The target is a nucleotidyltransferase family protein from Micrococcales, possibly a single domain of it, and the starting design is a 68-residue minibinder. Structures and effects on binding are all computed here, and none is measured.

Target sequence: MSQRAIAQVVGRSQPEVSRIIHFHGTSPHGRVLRERRAELIDYFEEYGVDNVRVFGSVATGQDKPTSDIDLLVTAHRPLGLLAQSRLQAEATQILGAPVDIVFDHAIRPDVRDRIVNEAVLL

Starting binder sequence: MRFRLDDDIVLEILEATDDLIEFSVRYEPSGVSLNGDIRFLTEERVIIRVGRNEVEAPVEEALRRLVQ

Backbone model:
Amino acid sequence: MSQRAIAQVVGRSQPEVSRIIHFHGTSPHGRVLRERRAELIDYFEEYGVDNVRVFGSVATGQDKPTSDIDLLVTAHRPLGLLAQSRLQAEATQILGAPVDIVFDHAIRPDVRDRIVNEAVLL
Amino acid sequence: MRFRLDDDIVLEILEATDDLIEFSVRYEPSGVSLNGDIRFLTEERVIIRVGRNEVEAPVEEALRRLVQ
């Protein structure tokens, strides 16, 4: 569902909806994610990966220091395990916490609806 | 069984049976791991699972993905 469609359903302007639905987390991992957003997004673009969204405990503000940072992304070309391993490792270094990367084309069916509904654009 | 993919990354086959290959990919500088498996649906098609990611693919594509 697009931001414009959401705005029509809830009776708000598109700029207002955009501000509401982007990630604004204030938890410890949430703050790091917002601070390092540009660096993370720039790095993912080198791999043909964009549309970076956060889900899981960070998206709900319930993360603990030991929590993973869960990201949902779009890949525009196939990535093998070497590329996926490097992407995960560098994201972990940028954010300073374990990162789990899920690709929207490959979400395991049993968790797909939850992850997609939970995800918030970074 | 261990295979060095590049200077930083090692693939380890943890278990291999007739219809399942379990693996771990380790980024050595930090110790970060990706764990997954390949399950054979037929002799020619598999499901590749890495964490919460899952893709059905031909066997030859799956094997290429293990080393790329």
């Amino acid at each position: 569902m697009s931001q414009r469609a959401i705005a029509q359903v809830v009776g708000r302007s598109q700029p207002e909806v955009s501000r509401i639905i982007h990630f604004h987390g204030t938890s410890p991992h949430g703050r790091v994610l917002r601070e390092r957003r540009a660096e993370l997004i720039d790095y993912f673009e080198e791999y043909g990966v964009d549309n970076v969204r956060v889900f899981g405990s960070v998206a709900t503000g319930q993360d603990k220091p030991t929590s993973d940072i869960d990201l949902l992304v779009t890949a525009h070309r196939p990535l093998g395990l070497l590329a996926q391993s490097r992407l995960q490792a560098e994201a972990t270094q940028i954010l300073g916490a374990p990162v789990d990367i899920v690709f929207d084309h490959a979400i395991r069916p049993d968790v797909r609806d939850r992850i997609v509904n939970e995800a918030v654009l970074l | 069984m261990r295979f060095r993919l590049d200077d930083d990354i090692v693939l380890e086959i943890l278990e291999a049976t007739d219809d399942l290959i379990e693996f771990s990919v380790r980024y050595e500088p930090s110790g970060v791991s990706l764990n997954g498996d390949i399950r054979f649906l037929t002799e020619e098609r598999v499901i590749i699972r890495v964490g919460r990611n899952e893709v059905e693919a031909p066997v030859e594509e799956a094997l290429r993905r293990l080393v790329q």

The binder lays its strands against a target helix, with I9, F23, V25, Y27, V32 and L34 covering target L81, L82, Q84, S85, R86, Q88 and A89. Binder D6 and D8 form salt bridges with target R86. At a second patch, binder residues 52 to 54 hydrogen-bond to the backbone of target I101, F103, A106 and R108, while binder R52 pairs with target D100.

## Variant 1: L34→K

L34→K is predicted to bind far worse than the starting design. The leucine rests against target Q84 and S85, whereas the lysine hydrogen-bonds to target Q88 and forms a salt bridge with target D100. These polar gains apparently cannot replace a nonpolar side chain fitted against the helix.

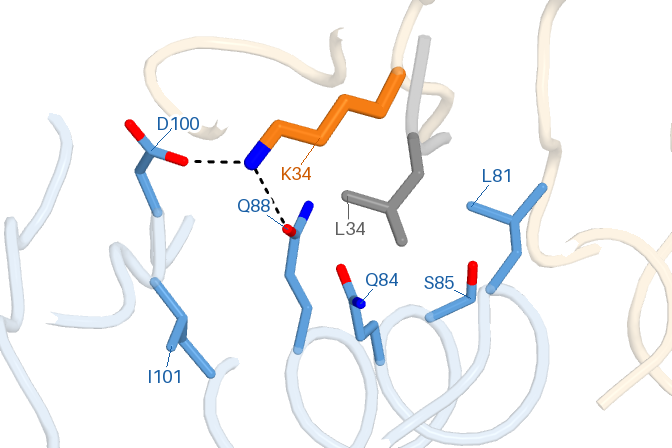
L34→K near target Q84, S85, Q88 and D100, with the old side chain in gray, the new one in orange and target residues in blue. These views use one predicted model apiece and draw its polar contacts as dashes; the text counts only contacts that most of the models share.

## Variant 2: I9→K

I9→K is expected to reduce affinity sharply. The isoleucine covers target L82, S85 and R86, but the lysine finds no lasting partner, and the binder settles differently despite new contacts elsewhere. A positive charge probably suits neither the nonpolar target L82 nor the positive target R86.

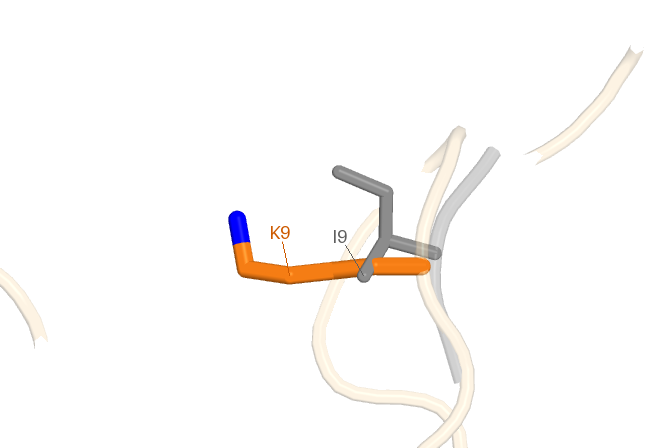
I9→K, with the old binder overlaid on the new pose and no target residue near enough to show.

## Variant 3: V25→W/L34→D

V25→W/L34→D is computed to be strongly unfavorable. Binder W25 leaves target L81 to spread over L82, S85, R86 and A89, while binder D34 only grazes target S85. Losing the leucine again is a plausible cause, though the tryptophan may contribute.

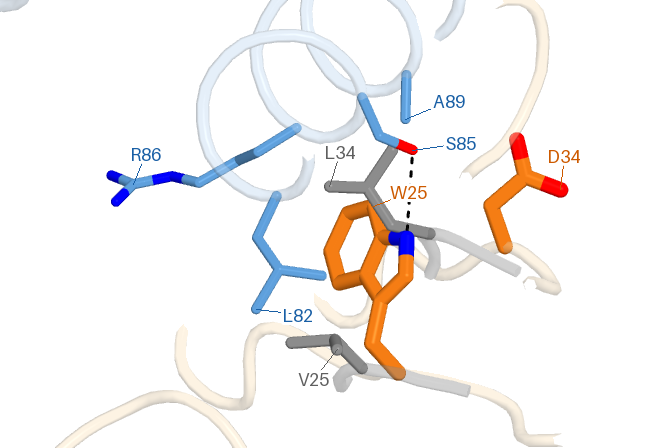
V25→W/L34→D beside target L82, S85, R86 and A89.

## Variant 4: D8→W/N53→V/Q68→S

With D8→W/N53→V/Q68→S, predicted binding is much worse. The tryptophan gives up the salt bridge to target R86. The valine cannot make the asparagine's side-chain hydrogen bonds to the backbone of target I101 and F103, and lies instead by target L81, Q84 and S85. Binder residue 68 is marginal in both forms, so the two polar losses are the likelier causes.

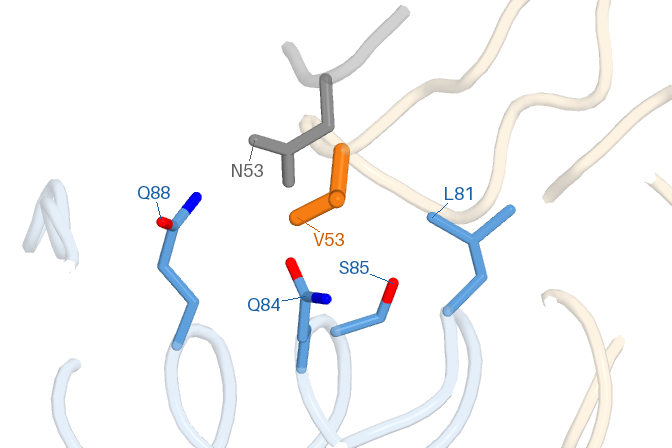
N53→V beside target L81, Q84, S85 and Q88.

## Variant 5: Y27→F/R52→K

Y27→F/R52→K is predicted to be harmless but brings no gain, so the starting design remains the running best. The ring at binder position 27 moves from target A89 to R86. The lysine keeps the salt bridge to target D100, although the backbone hydrogen bond to target R108 disappears. Binder V32 picks up target A89, which may offset part of the loss.

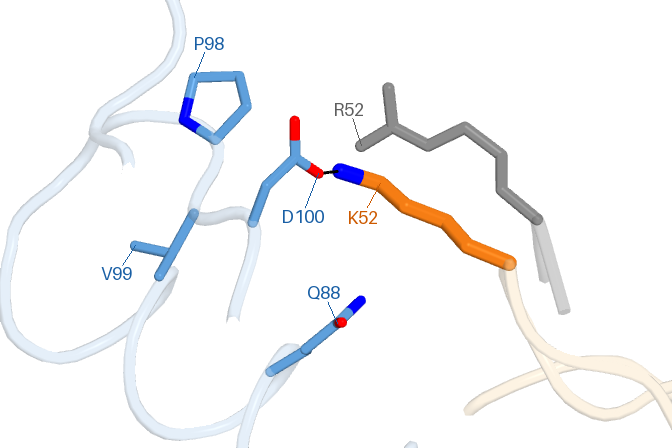
R52→K near target Q88, P98, V99 and D100.

## Variant 6: G51→Y

G51→Y is predicted to be very harmful. The glycine sits in a binder loop, just within reach of target R108. The variant has no reliably placed complex, so contacts cannot explain the result. The loop may need glycine's small size or backbone freedom.

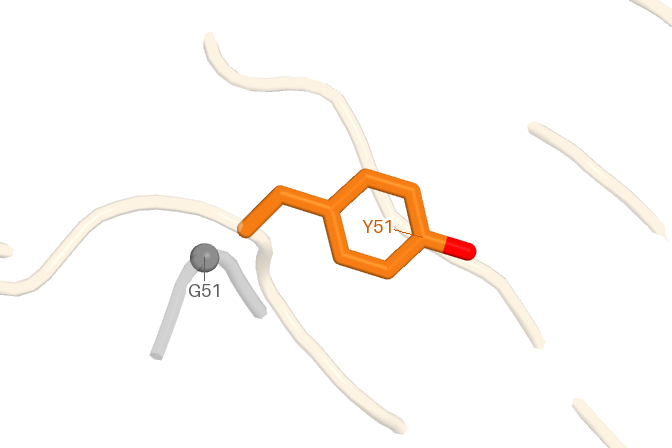
G51→Y overlaid on the earlier design's pose, with no target residue near enough to show.

## Variant 7: F23→H/R49→M/G51→K

F23→H/R49→M/G51→K is likewise expected to reduce affinity greatly. It removes a positive charge near target R108, but adds another at the glycine position and makes the ring against target L81 more polar. The binder's placement is again too uncertain to interpret. The result fits a need for binder G51 without isolating it.

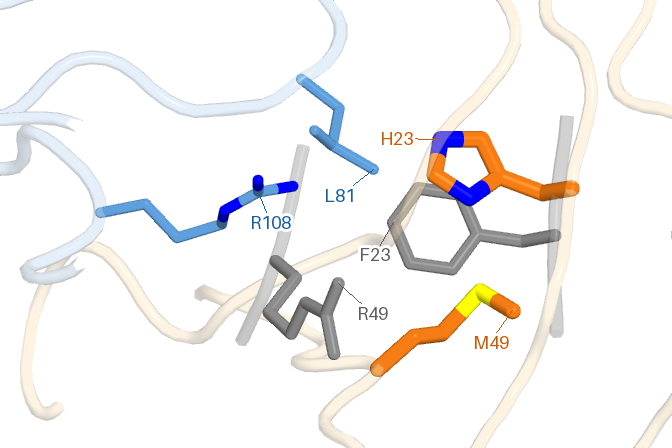
F23→H and R49→M overlaid on the earlier design's pose, with target L81 and R108.

## Variant 8: S30→N

S30→N is predicted to bind better and becomes the running best. The serine has no consistent partner, while the longer asparagine hydrogen-bonds to the backbone of target A89. Binder Y27 also gains a hydrogen bond to target E90, and binder V32 meets target A89. The amide seems to secure this loop against the helix.

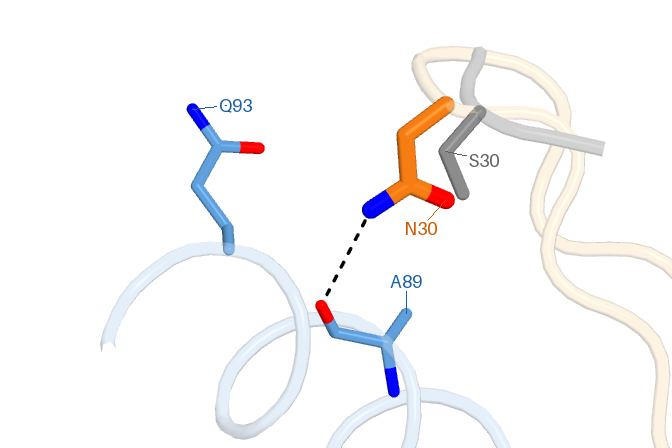
S30→N beside target A89 and Q93.

## Variant 9: L5→Y/E54→N

Added to the running best, L5→Y/E54→N is computed to be unfavorable. Binder residue 5 contacts target L82 either way. The glutamate lies along target R108 and shares a backbone hydrogen bond with target A106, and the asparagine does neither. Binder V55 also leaves target A106, suggesting that the second patch loosens.

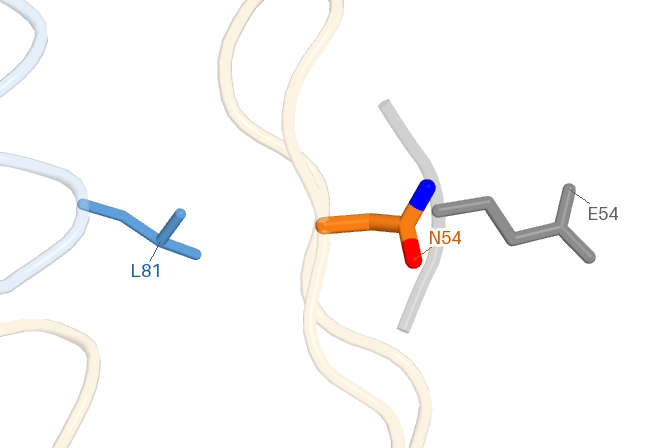
E54→N near target L81.

## Variant 10: L5→H/R26→W/Q68→M

L5→H/R26→W/Q68→M is predicted to bind worse. The histidine still meets target L82, and binder residue 26 stays off the interface. The methionine trades a backbone hydrogen bond with target A83 for contact with target P78 and G80. The binder also repositions, taking F23 and V25 off target L81, which may be the main cost.

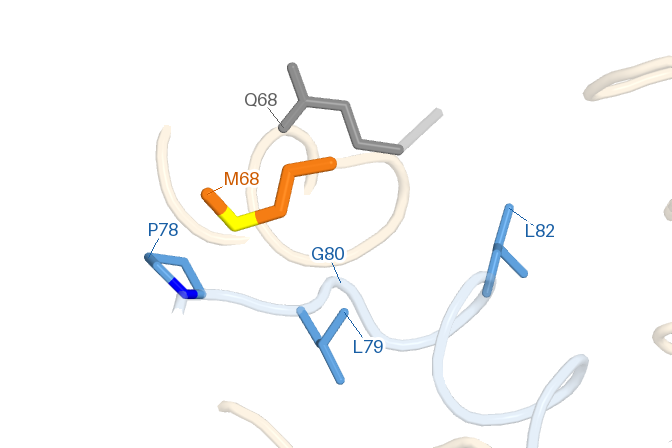
Q68→M beside target P78, L79, G80 and L82.

## Variant 11: I9→V/Y27→H

I9→V/Y27→H is expected to enhance affinity, and both mutations join S30→N in the running best. The valine keeps target L82 and exchanges R86 for S85. The histidine stays on target A89 but loses the tyrosine's hydrogen bond to target E90. Binder N30 now nestles against target A89 and hydrogen-bonds to Q93. Smaller side chains may let this loop sit closer, though neither mutation is tested alone.

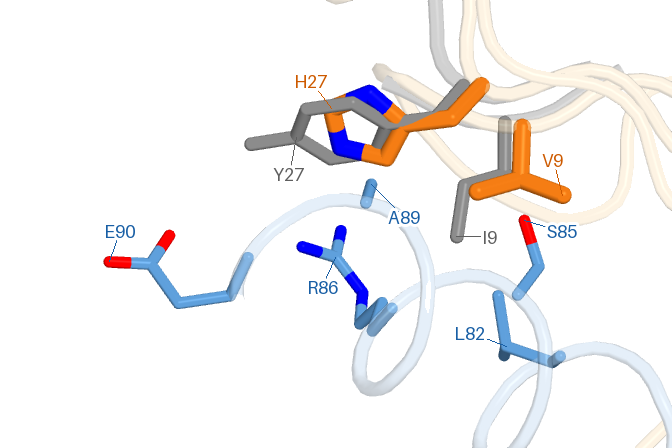
I9→V/Y27→H beside target L82, S85, R86, A89 and E90.

## Variant 12: E54→W/L66→R

The pair E54→W/L66→R is predicted to be harmful. The tryptophan preserves the contacts with target A106 and R108, and binder residue 66 remains peripheral near target L81. However, binder R52 loses its backbone hydrogen bond to target R108. Removing a negative charge beside that arginine could also matter, as it could in variant 9.

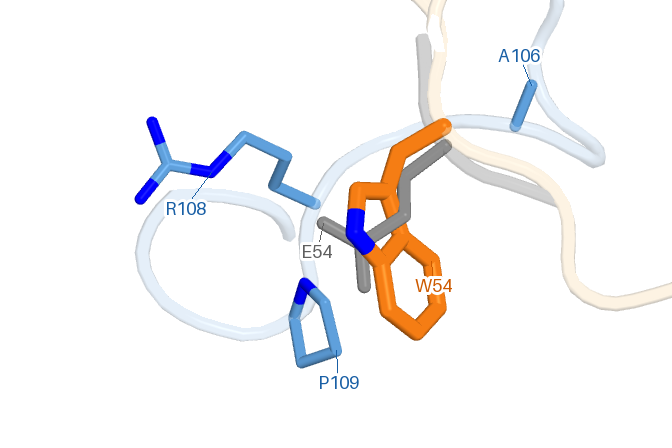
E54→W beside target A106, R108 and P109.

## Variant 13: V46→A/I48→L/R52→L

V46→A/I48→L/R52→L is computed to be favorable, and all three mutations enter the running best. Binder positions 46 and 48 stay clear of the target. At position 52, the arginine has by now come to touch target F55 and pair with D70 and D100. The leucine gives up both salt bridges, keeps target F55 and the backbone bond to R108, and adds target V102. Filling this nonpolar spot plausibly outweighs the charge pairs, although the other two mutations could help indirectly.

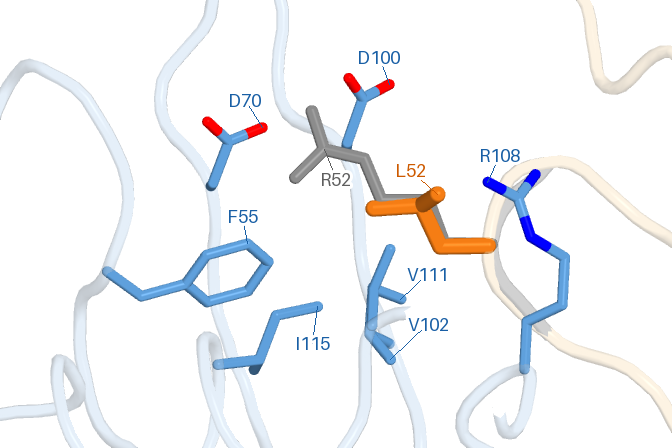
R52→L among target F55, D70, D100, V102, R108, V111 and I115.

## Variant 14: L14→F/D37→T

L14→F/D37→T leaves predicted affinity essentially unchanged and is not kept. Neither position engages the target before or after. Elsewhere, binder G51 gains a backbone hydrogen bond to target R108, but binder R49 brings its positive charge near that same arginine, and the effects may cancel.

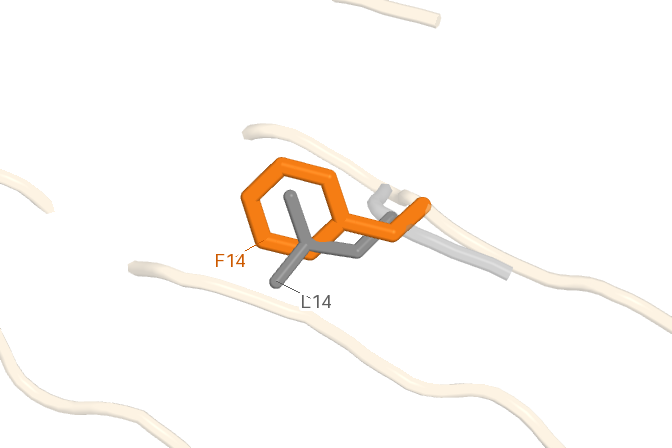
L14→F, with no target residue near enough to show.

## Variant 15: S33→D/L34→F

For S33→D/L34→F, the expected reduction in affinity is large. The aspartate loses the serine's backbone hydrogen bond with target Q88. The phenylalanine keeps target Q84 and S85 but swaps Q88 for L81, and binder V32 also leaves target Q88. Nonpolar character alone may be insufficient at position 34, though the aspartate could be responsible instead.

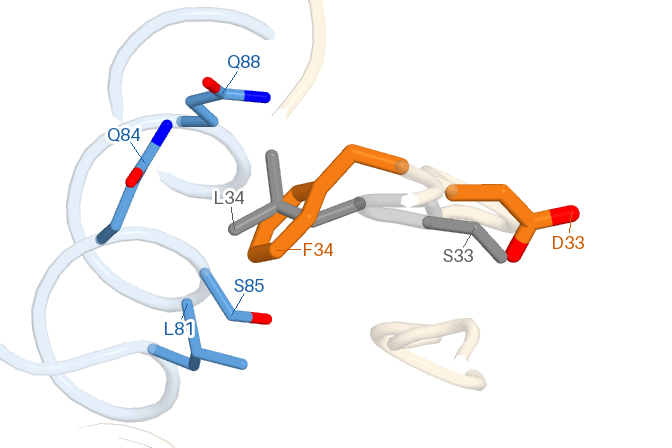
S33→D/L34→F beside target L81, Q84, S85 and Q88.

## Variant 16: R26→M/N53→T

R26→M/N53→T is predicted to bind worse. Binder residue 26 only brushes target S85 in either form. The threonine touches target V102 and A106 but lacks the hydrogen bonds to the backbone of target I101 and F103. As in variant 4, a short, branched side chain seems a poor substitute for the amide.

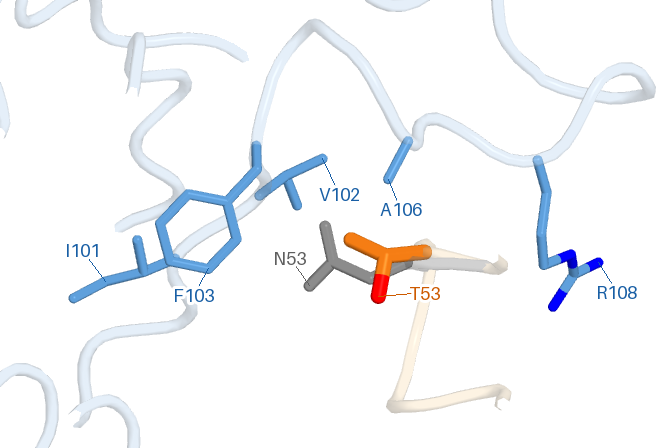
R26→M/N53→T at position 53, beside target I101, V102, F103, A106 and R108.

## Variant 17: F3→I

F3→I is computed to be neutral and is not carried forward. Neither side chain makes a persistent contact with the target, which fits the lack of effect.

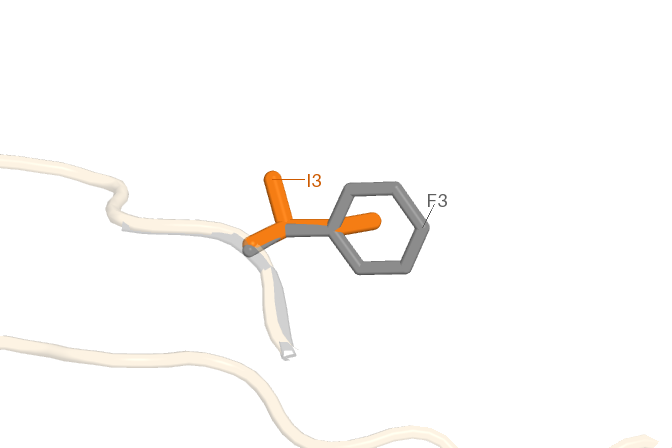
F3→I, with no target residue near enough to show.

## The final design

The best design overall is variant 13, carrying I9→V/Y27→H/S30→N/V46→A/I48→L/R52→L. It is predicted to bind far better than the start, and its interface is modelled with confidence.

Final binder sequence: MRFRLDDDVVLEILEATDDLIEFSVRHEPNGVSLNGDIRFLTEERAILRVGLNEVEAPVEEALRRLVQ

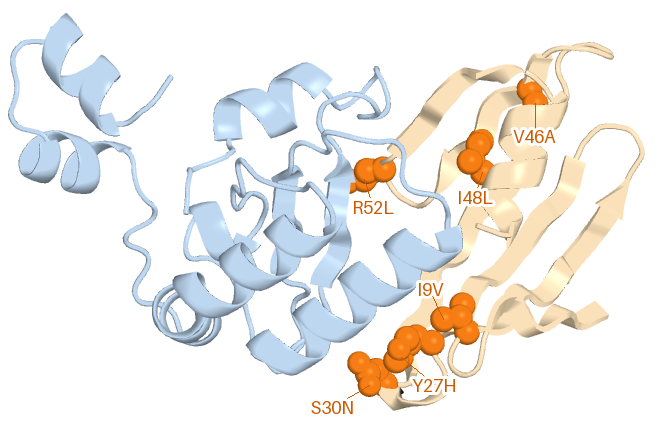
The final complex, with the target in pale blue, the binder in pale orange and side chains that differ from the start as orange spheres.

## What the target wants

Along the target helix, the predictions favor a close-fitting, mostly nonpolar surface. Binder F23 and V25 cover target L81, binder L5 and V9 cover target L82, and binder L34 and V32 span target Q84 to T92. Leucine looks especially important at position 34, since every variant replacing it is predicted to bind far worse. Polar groups finish this patch: binder D6 and D8 pair with target R86, the backbone bond at binder S33 holds target Q88, and binder N30 reaches the backbone of target A89 beside H27. Of the mutations kept, only S30→N shows a predicted benefit on its own.

At the second patch, the predictions favor leucine at binder position 52 against target F55 and V102, asparagine at 53 for the backbone of target I101 and F103, and glutamate at 54 beside target R108. These preferences come from combined mutations and are less certain.

The predictions argue against lysine at binder position 9, a charge at 34, a large side chain in place of G51, and changes that pull the binder off target L81 or Q88. An extra salt bridge is no guarantee of better predicted binding here, where nonpolar fit and hydrogen bonds to the target backbone appear to count for more.